Researcher: The site on this pyrin domain-containing protein from Durocryptodira mixes exposed hydrophobic side chains with charged groups and open loop backbone. A binder has to cover the greasy parts while giving polar groups something in exchange for the water they lose.

The target sequence is: IESFVRIGDLLLRALNVLSQEDLKRFQDKLSHSDFEGKCNIPRGLLENANRIDTKNLLMKFYGGDNAVNVTIDVFTQINLRASAAKLREEREKGKKPKVTENPRVSPRAAAAGGETG

The starting minibinder, 75 residues long, is: SNYLSEAQLQQMKDNPVKNTETFIKDPKATADQKAELQKILDRFKAIKVDSKDGEDEFNQAYDELMALAKKIAAQ

Modeller: All structures and binding effects here are computed, and none has been tested experimentally. The binder's helix 1 runs from the target's Cys39 loop past Lys60 and Phe61 to Phe4 and Ile1. Helix 3 meets target Asn56, Lys60 and the N-terminal residues. Each design is compared with the running best, initially the starting sequence.

Researcher: Binder Gln11, in helix 1, rests against target Cys39 and Phe61 and hydrogen-bonds to their backbones. Does Gln11→Lys make this a weaker binder?

Modeller: Yes, it is predicted to be weaker. Lysine still touches those residues and forms a salt bridge with target Glu36, but the backbone hydrogen bonds disappear. The new charge pair apparently does not repay their loss.

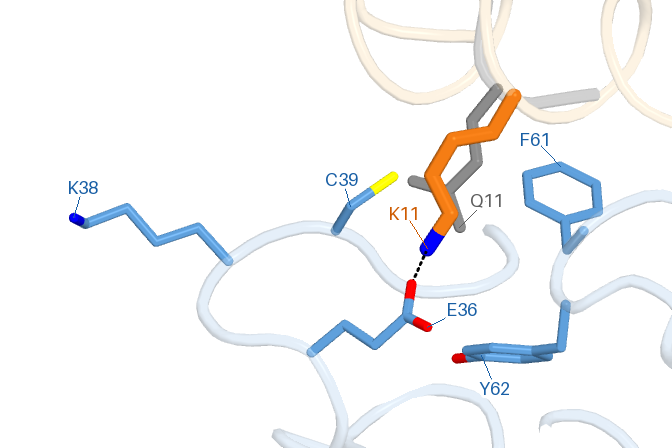
Gln11→Lys beside target Glu36, Cys39 and Phe61, with the old side chain gray, the new one orange and target residues blue. These views use one predicted model apiece and draw its polar contacts as dashes; some don't hold up in repeat predictions, and the text doesn't count them.

Researcher: Binder Met12, also in helix 1, lies against target Lys60 and Phe61. Briefly, what is the expected effect of Met12→Glu?

Modeller: Essentially none is expected, so methionine stays. Glutamate keeps those contacts and pairs with target Lys60, as does binder Glu55. Exposed salt bridges may return little more than it costs to strip water from their charges.

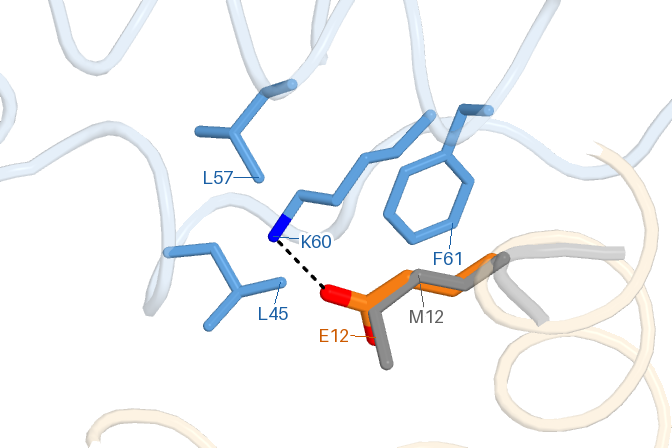
Met12→Glu beside target Lys60 and Phe61.

Researcher: Take those binder positions together, Gln11 on target Cys39 and Phe61, and Met12 on target Lys60 and Phe61. Does Gln11→Trp/Met12→Ile make the binder stickier?

Modeller: No, less sticky in the prediction. Tryptophan spreads over target Cys39, Asn40, Phe61 and Tyr62, keeping the backbone hydrogen bond to Phe61 but losing the one to Cys39. Isoleucine touches what methionine did. The missing bond may matter, though the mutations' effects cannot be separated.

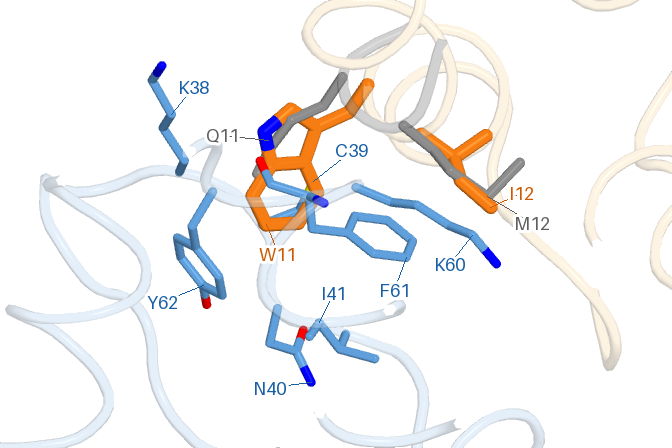
Gln11→Trp/Met12→Ile beside target Cys39, Asn40, Lys60, Phe61 and Tyr62.

Researcher: In helix 3, binder Lys70 leans on target Val5. Does Lys70→Arg impair binding?

Modeller: No, it improves predicted binding, and Arg70 enters the running best. Arginine trades the Val5 contact for a salt bridge with target Asp9. Its longer reach and broad guanidinium group probably make that carboxylate easier to engage.

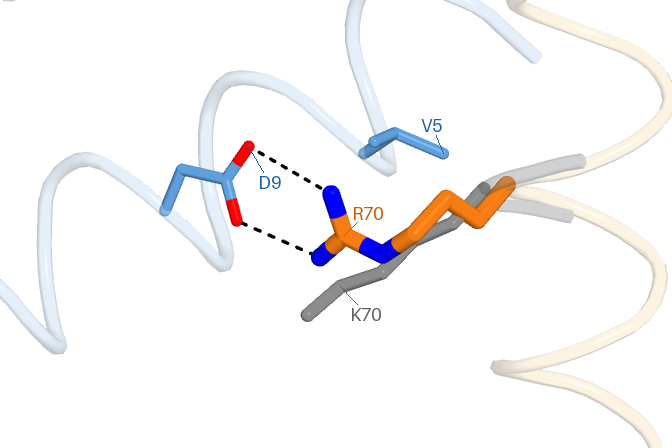
Lys70→Arg beside target Val5 and Asp9.

Researcher: Back to binder Gln11, bonded to the backbone of target Cys39 and Phe61. Gain, loss or no change from Gln11→Met?

Modeller: A predicted loss. Methionine contacts target Lys38, Cys39, Phe61 and Tyr62 without those hydrogen bonds, and binder Gln8 also loses a bond to target Asn40. Methionine is about glutamine's size, which suggests that the amide itself matters.

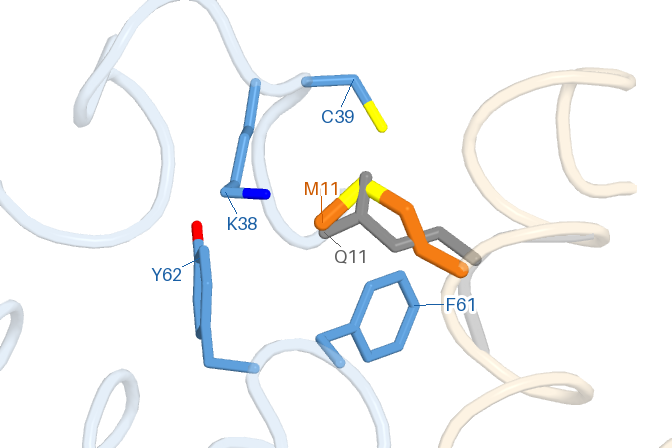
Gln11→Met beside target Lys38, Cys39, Phe61 and Tyr62.

Researcher: Binder Asn19, in helix 1, sits against target Phe4. Does the binder bind better with Asn19→Ala?

Modeller: No, it is predicted to bind far worse. This design cannot be placed reliably on the target, so its contacts offer no explanation. Asparagine may help seat the helix against Phe4, but that is conjecture.

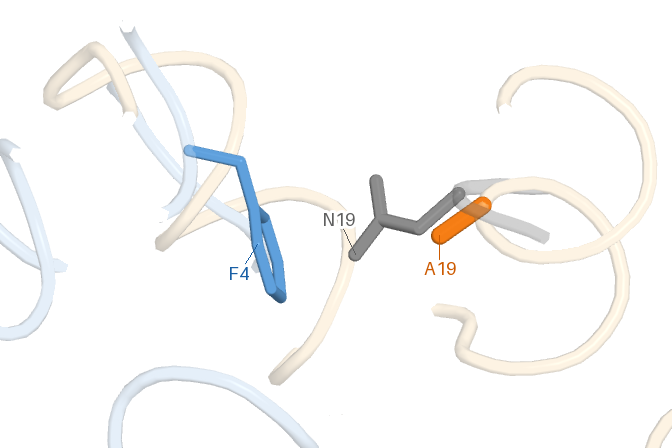
Asn19→Ala beside target Phe4, with the variant laid onto the earlier design's pose.

Researcher: Binder Gln11 offers its amide to the backbone of target Cys39 and Phe61. Does Gln11→Glu, with nearly the same shape, make a weaker binder?

Modeller: Yes, far weaker as modelled. Glutamate only grazes Cys39, and a new hydrogen bond between binder Asp63 and target Asn56 does not compensate. A carboxylate cannot donate hydrogen bonds, so it is probably a poor partner for backbone carbonyl oxygens.

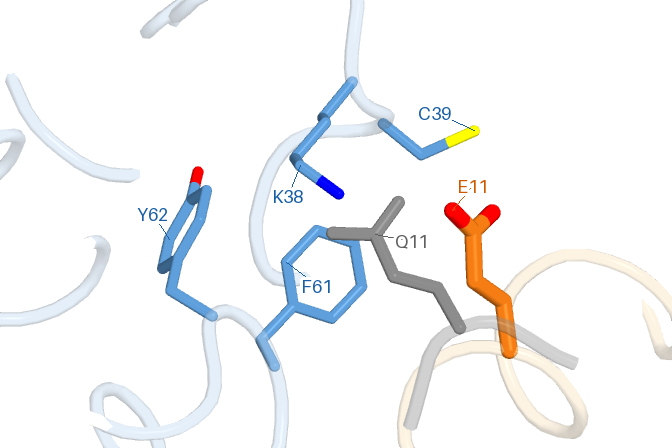
Gln11→Glu beside target Lys38, Cys39, Phe61 and Tyr62.

Researcher: Binder Phe23, in helix 1, covers target Ile1 and Phe4, while binder Arg70 pairs with target Asp9. What effect should I expect from Phe23→Leu/Arg70→Phe?

Modeller: It is expected to diminish binding greatly. The new Phe70 reaches target Ile1, Phe4 and Val5, but the salt bridge is gone and Leu23 makes no lasting contact. Binder Asn15 also lets go of target Lys60. Either mutation could be responsible, or both.

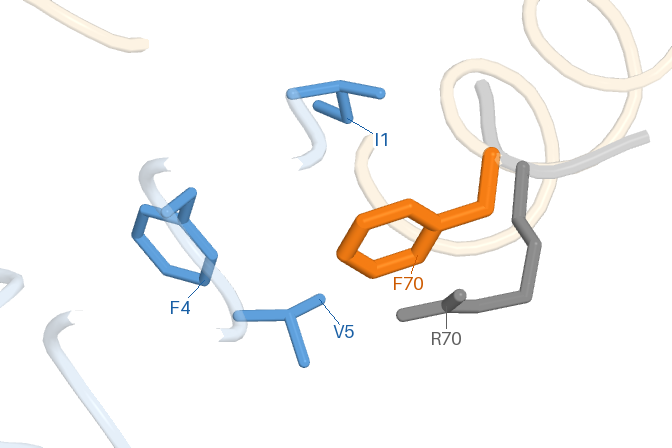
Arg70→Phe beside target Ile1, Phe4 and Val5, with the old binder laid onto the new pose.

Researcher: Binder Gln8, in helix 1, touches target Cys39, Pro42 and Phe61 and hydrogen-bonds to Asn40. Binder Met12 lies on target Lys60 and Phe61. Does Gln8→Leu/Met12→Ile make the binder stickier?

Modeller: No, it is computed to be much less sticky. Leucine keeps the packing but cannot bond to Asn40, and isoleucine touches only Phe61. Lost polarity at position 8 may hurt, as may a beta-branched residue in the helix, but neither mutation is assessed alone.

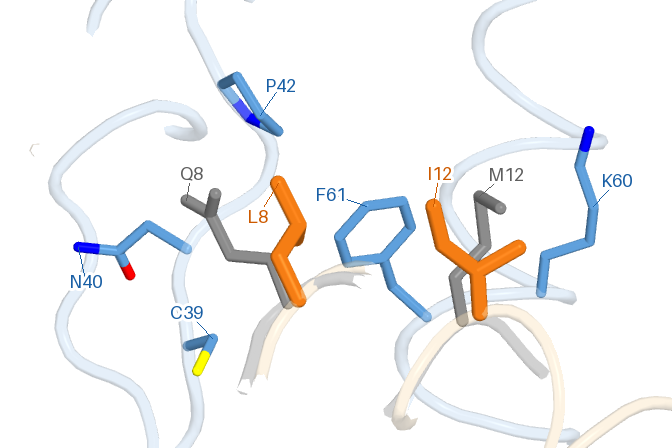
Gln8→Leu/Met12→Ile beside target Cys39, Asn40, Pro42, Lys60 and Phe61.

Researcher: With binder Gln8 spanning target Cys39, Asn40, Pro42 and Phe61, does Gln8→Asp impair binding?

Modeller: Yes, predicted binding is impaired. Aspartate retains only the Pro42 contact. It is polar but a carbon shorter, and likely cannot reach across this patch.

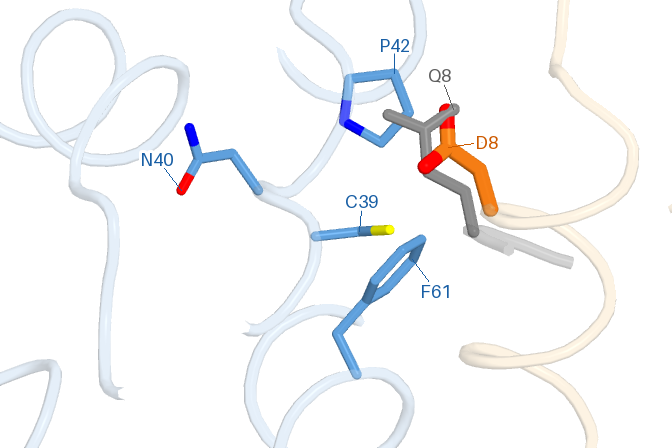
Gln8→Asp beside target Cys39, Asn40, Pro42 and Phe61.

Researcher: Binder Gln11 combines packing and hydrogen bonding at target Cys39 and Phe61. Is Gln11→Val a gain, a loss or no change?

Modeller: A large predicted loss. Valine touches the same residues without bonding to their backbone, which again points to the amide. Its low helix propensity may add to the cost.

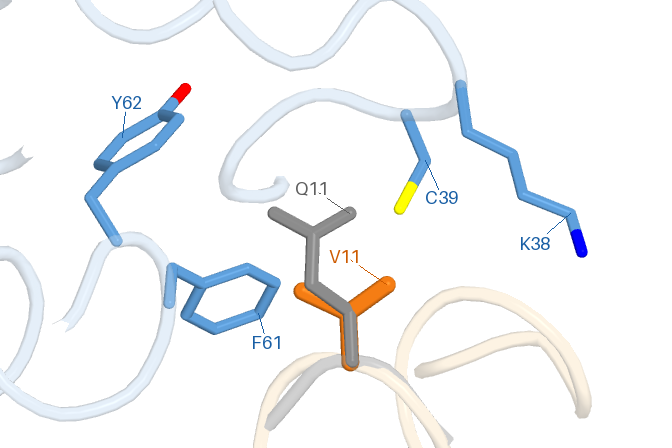
Gln11→Val beside target Lys38, Cys39, Phe61 and Tyr62.

Researcher: The binder's own Tyr62, in helix 3, rests on target Asn56 and Lys60. Is binding better with Tyr62→Phe?

Modeller: Yes, it is predicted to be better, so Phe62 joins Arg70 in the running best. The ring keeps its contacts and adds target Phe4, while binder Arg70 now touches target Val5. Removing the hydroxyl plausibly lets the ring settle against a hydrophobic neighbour.

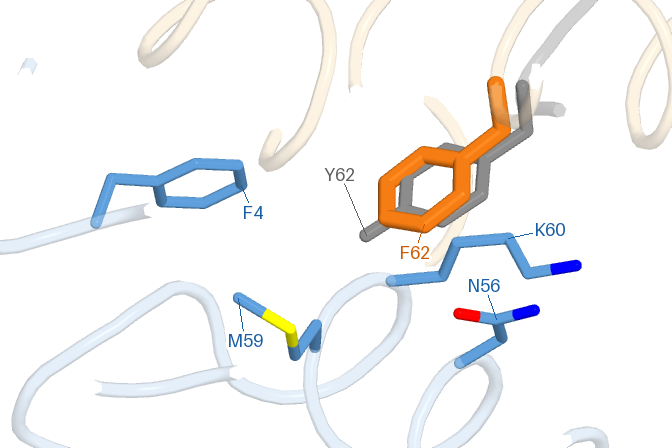
Tyr62→Phe beside target Phe4, Asn56, Met59 and Lys60.

Researcher: Binder Phe58, a turn away in helix 3, contacts target Lys60. Does Phe58→Tyr weaken the binder?

Modeller: Yes, modelled binding is weaker. Tyrosine still meets Lys60, so the local contact does not explain it. Elsewhere, binder Gln8 loses a hydrogen bond to target Asn40 and binder Gln11 loses its packing against target Phe61, perhaps reflecting a small shift in seating.

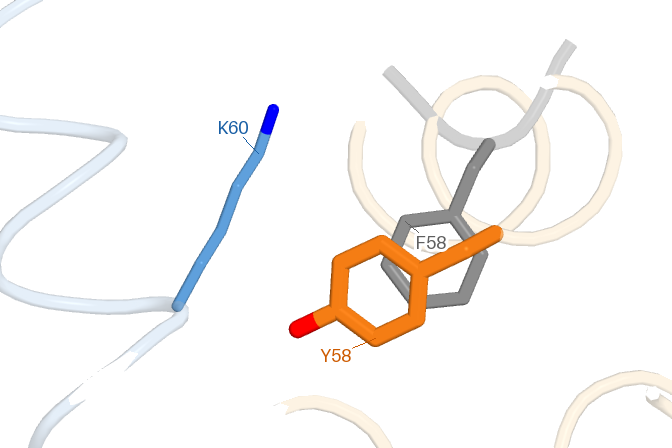
Phe58→Tyr beside target Lys60.

Researcher: Binder Ala69, in helix 3, touches target Ile1. In short, what should Ala69→Met do to binding?

Modeller: It is expected to diminish binding. Methionine reaches target Phe4 as well as Ile1, but binder Arg70 now lies near the similarly charged target Lys55, and helix 1 loses contacts with target Asn40, Phe61 and Tyr62. The extra bulk may disturb the wider fit.

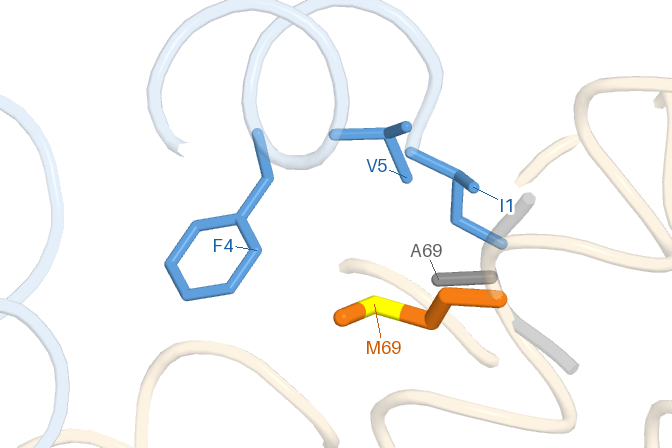
Ala69→Met beside target Ile1, Phe4 and Val5.

Researcher: In helix 1, binder Gln8 touches target Cys39, Pro42 and Phe61 and bonds to Asn40, while binder Pro16 contacts target Lys60. Does Gln8→Glu/Pro16→Met make the binder stickier?

Modeller: Yes, stickier by prediction, and both mutations enter the running best. Glutamate keeps the packing without the Asn40 hydrogen bonds, so those appear dispensable. Methionine only brushes target Met59, Lys60 and Gly63, and binder Leu4 gains contact with target Leu45 and Phe61. Glutamate preserves a long polar side chain, and replacing proline may ease the helix, but neither can be credited alone.

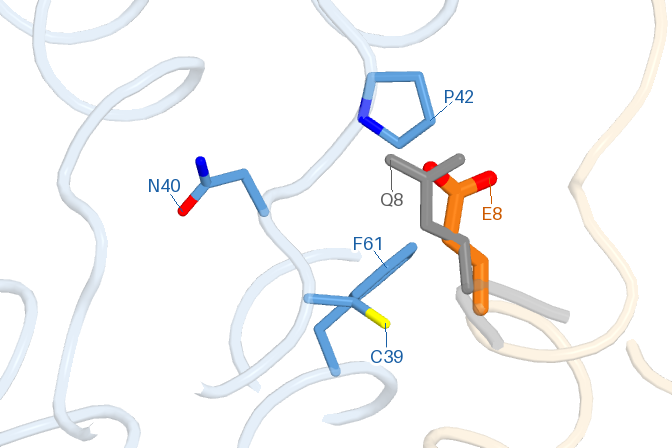
Gln8→Glu beside target Cys39, Asn40, Pro42 and Phe61.

Researcher: Binder Lys28, in a loop, lies against target Glu2 and forms a salt bridge with it. Does Lys28→Leu impair binding?

Modeller: No, predicted binding is left about the same, and Lys28 stays. Leucine still touches Glu2 without the charge pairing, suggesting that this salt bridge contributes little.

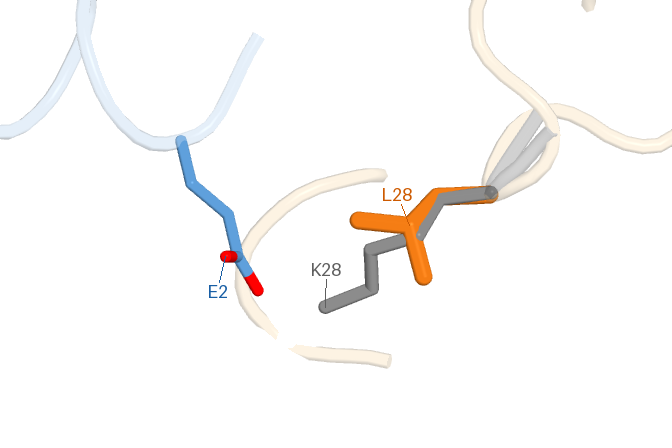
Lys28→Leu beside target Glu2.

Researcher: Which design is best overall?

Modeller: The one carrying Gln8→Glu/Pro16→Met/Tyr62→Phe/Lys70→Arg. It is predicted to bind far better than the start, and its interface is modelled with confidence.

Its sequence is: SNYLSEAELQQMKDNMVKNTETFIKDPKATADQKAELQKILDRFKAIKVDSKDGEDEFNQAFDELMALARKIAAQ

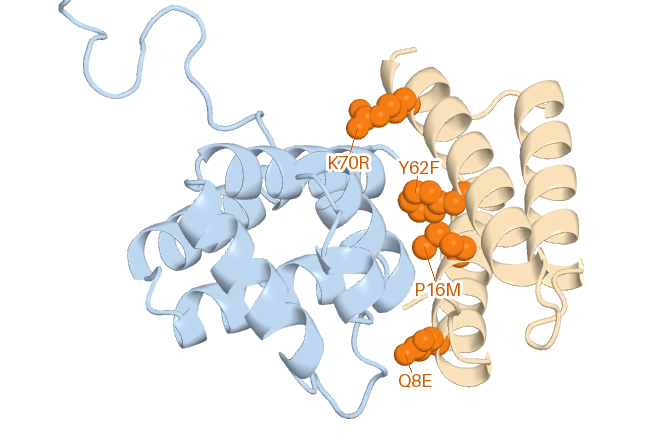
The whole final complex, with the target pale blue, the binder pale orange and side chains that differ from the start as orange spheres.

Researcher: What does this target want from a binder?

Modeller: In helix 1, the predictions favor glutamine at position 11, bonding to the backbone of target Cys39 and Phe61. They also favor a long polar side chain at 8, with glutamate succeeding alongside Met16, and methionine or glutamate at 12. Binder Asn19 is worth keeping against target Phe4, as probably is Phe23, though it is only changed in a pair.

In helix 3, they favor phenylalanine over tyrosine at 58 and 62, beside target Lys60, and arginine at 70, reaching target Asp9. They argue against shortening position 8, trimming 19 to alanine, enlarging 69 to methionine, or exchanging the amide at 11 for a charge or more hydrophobic surface.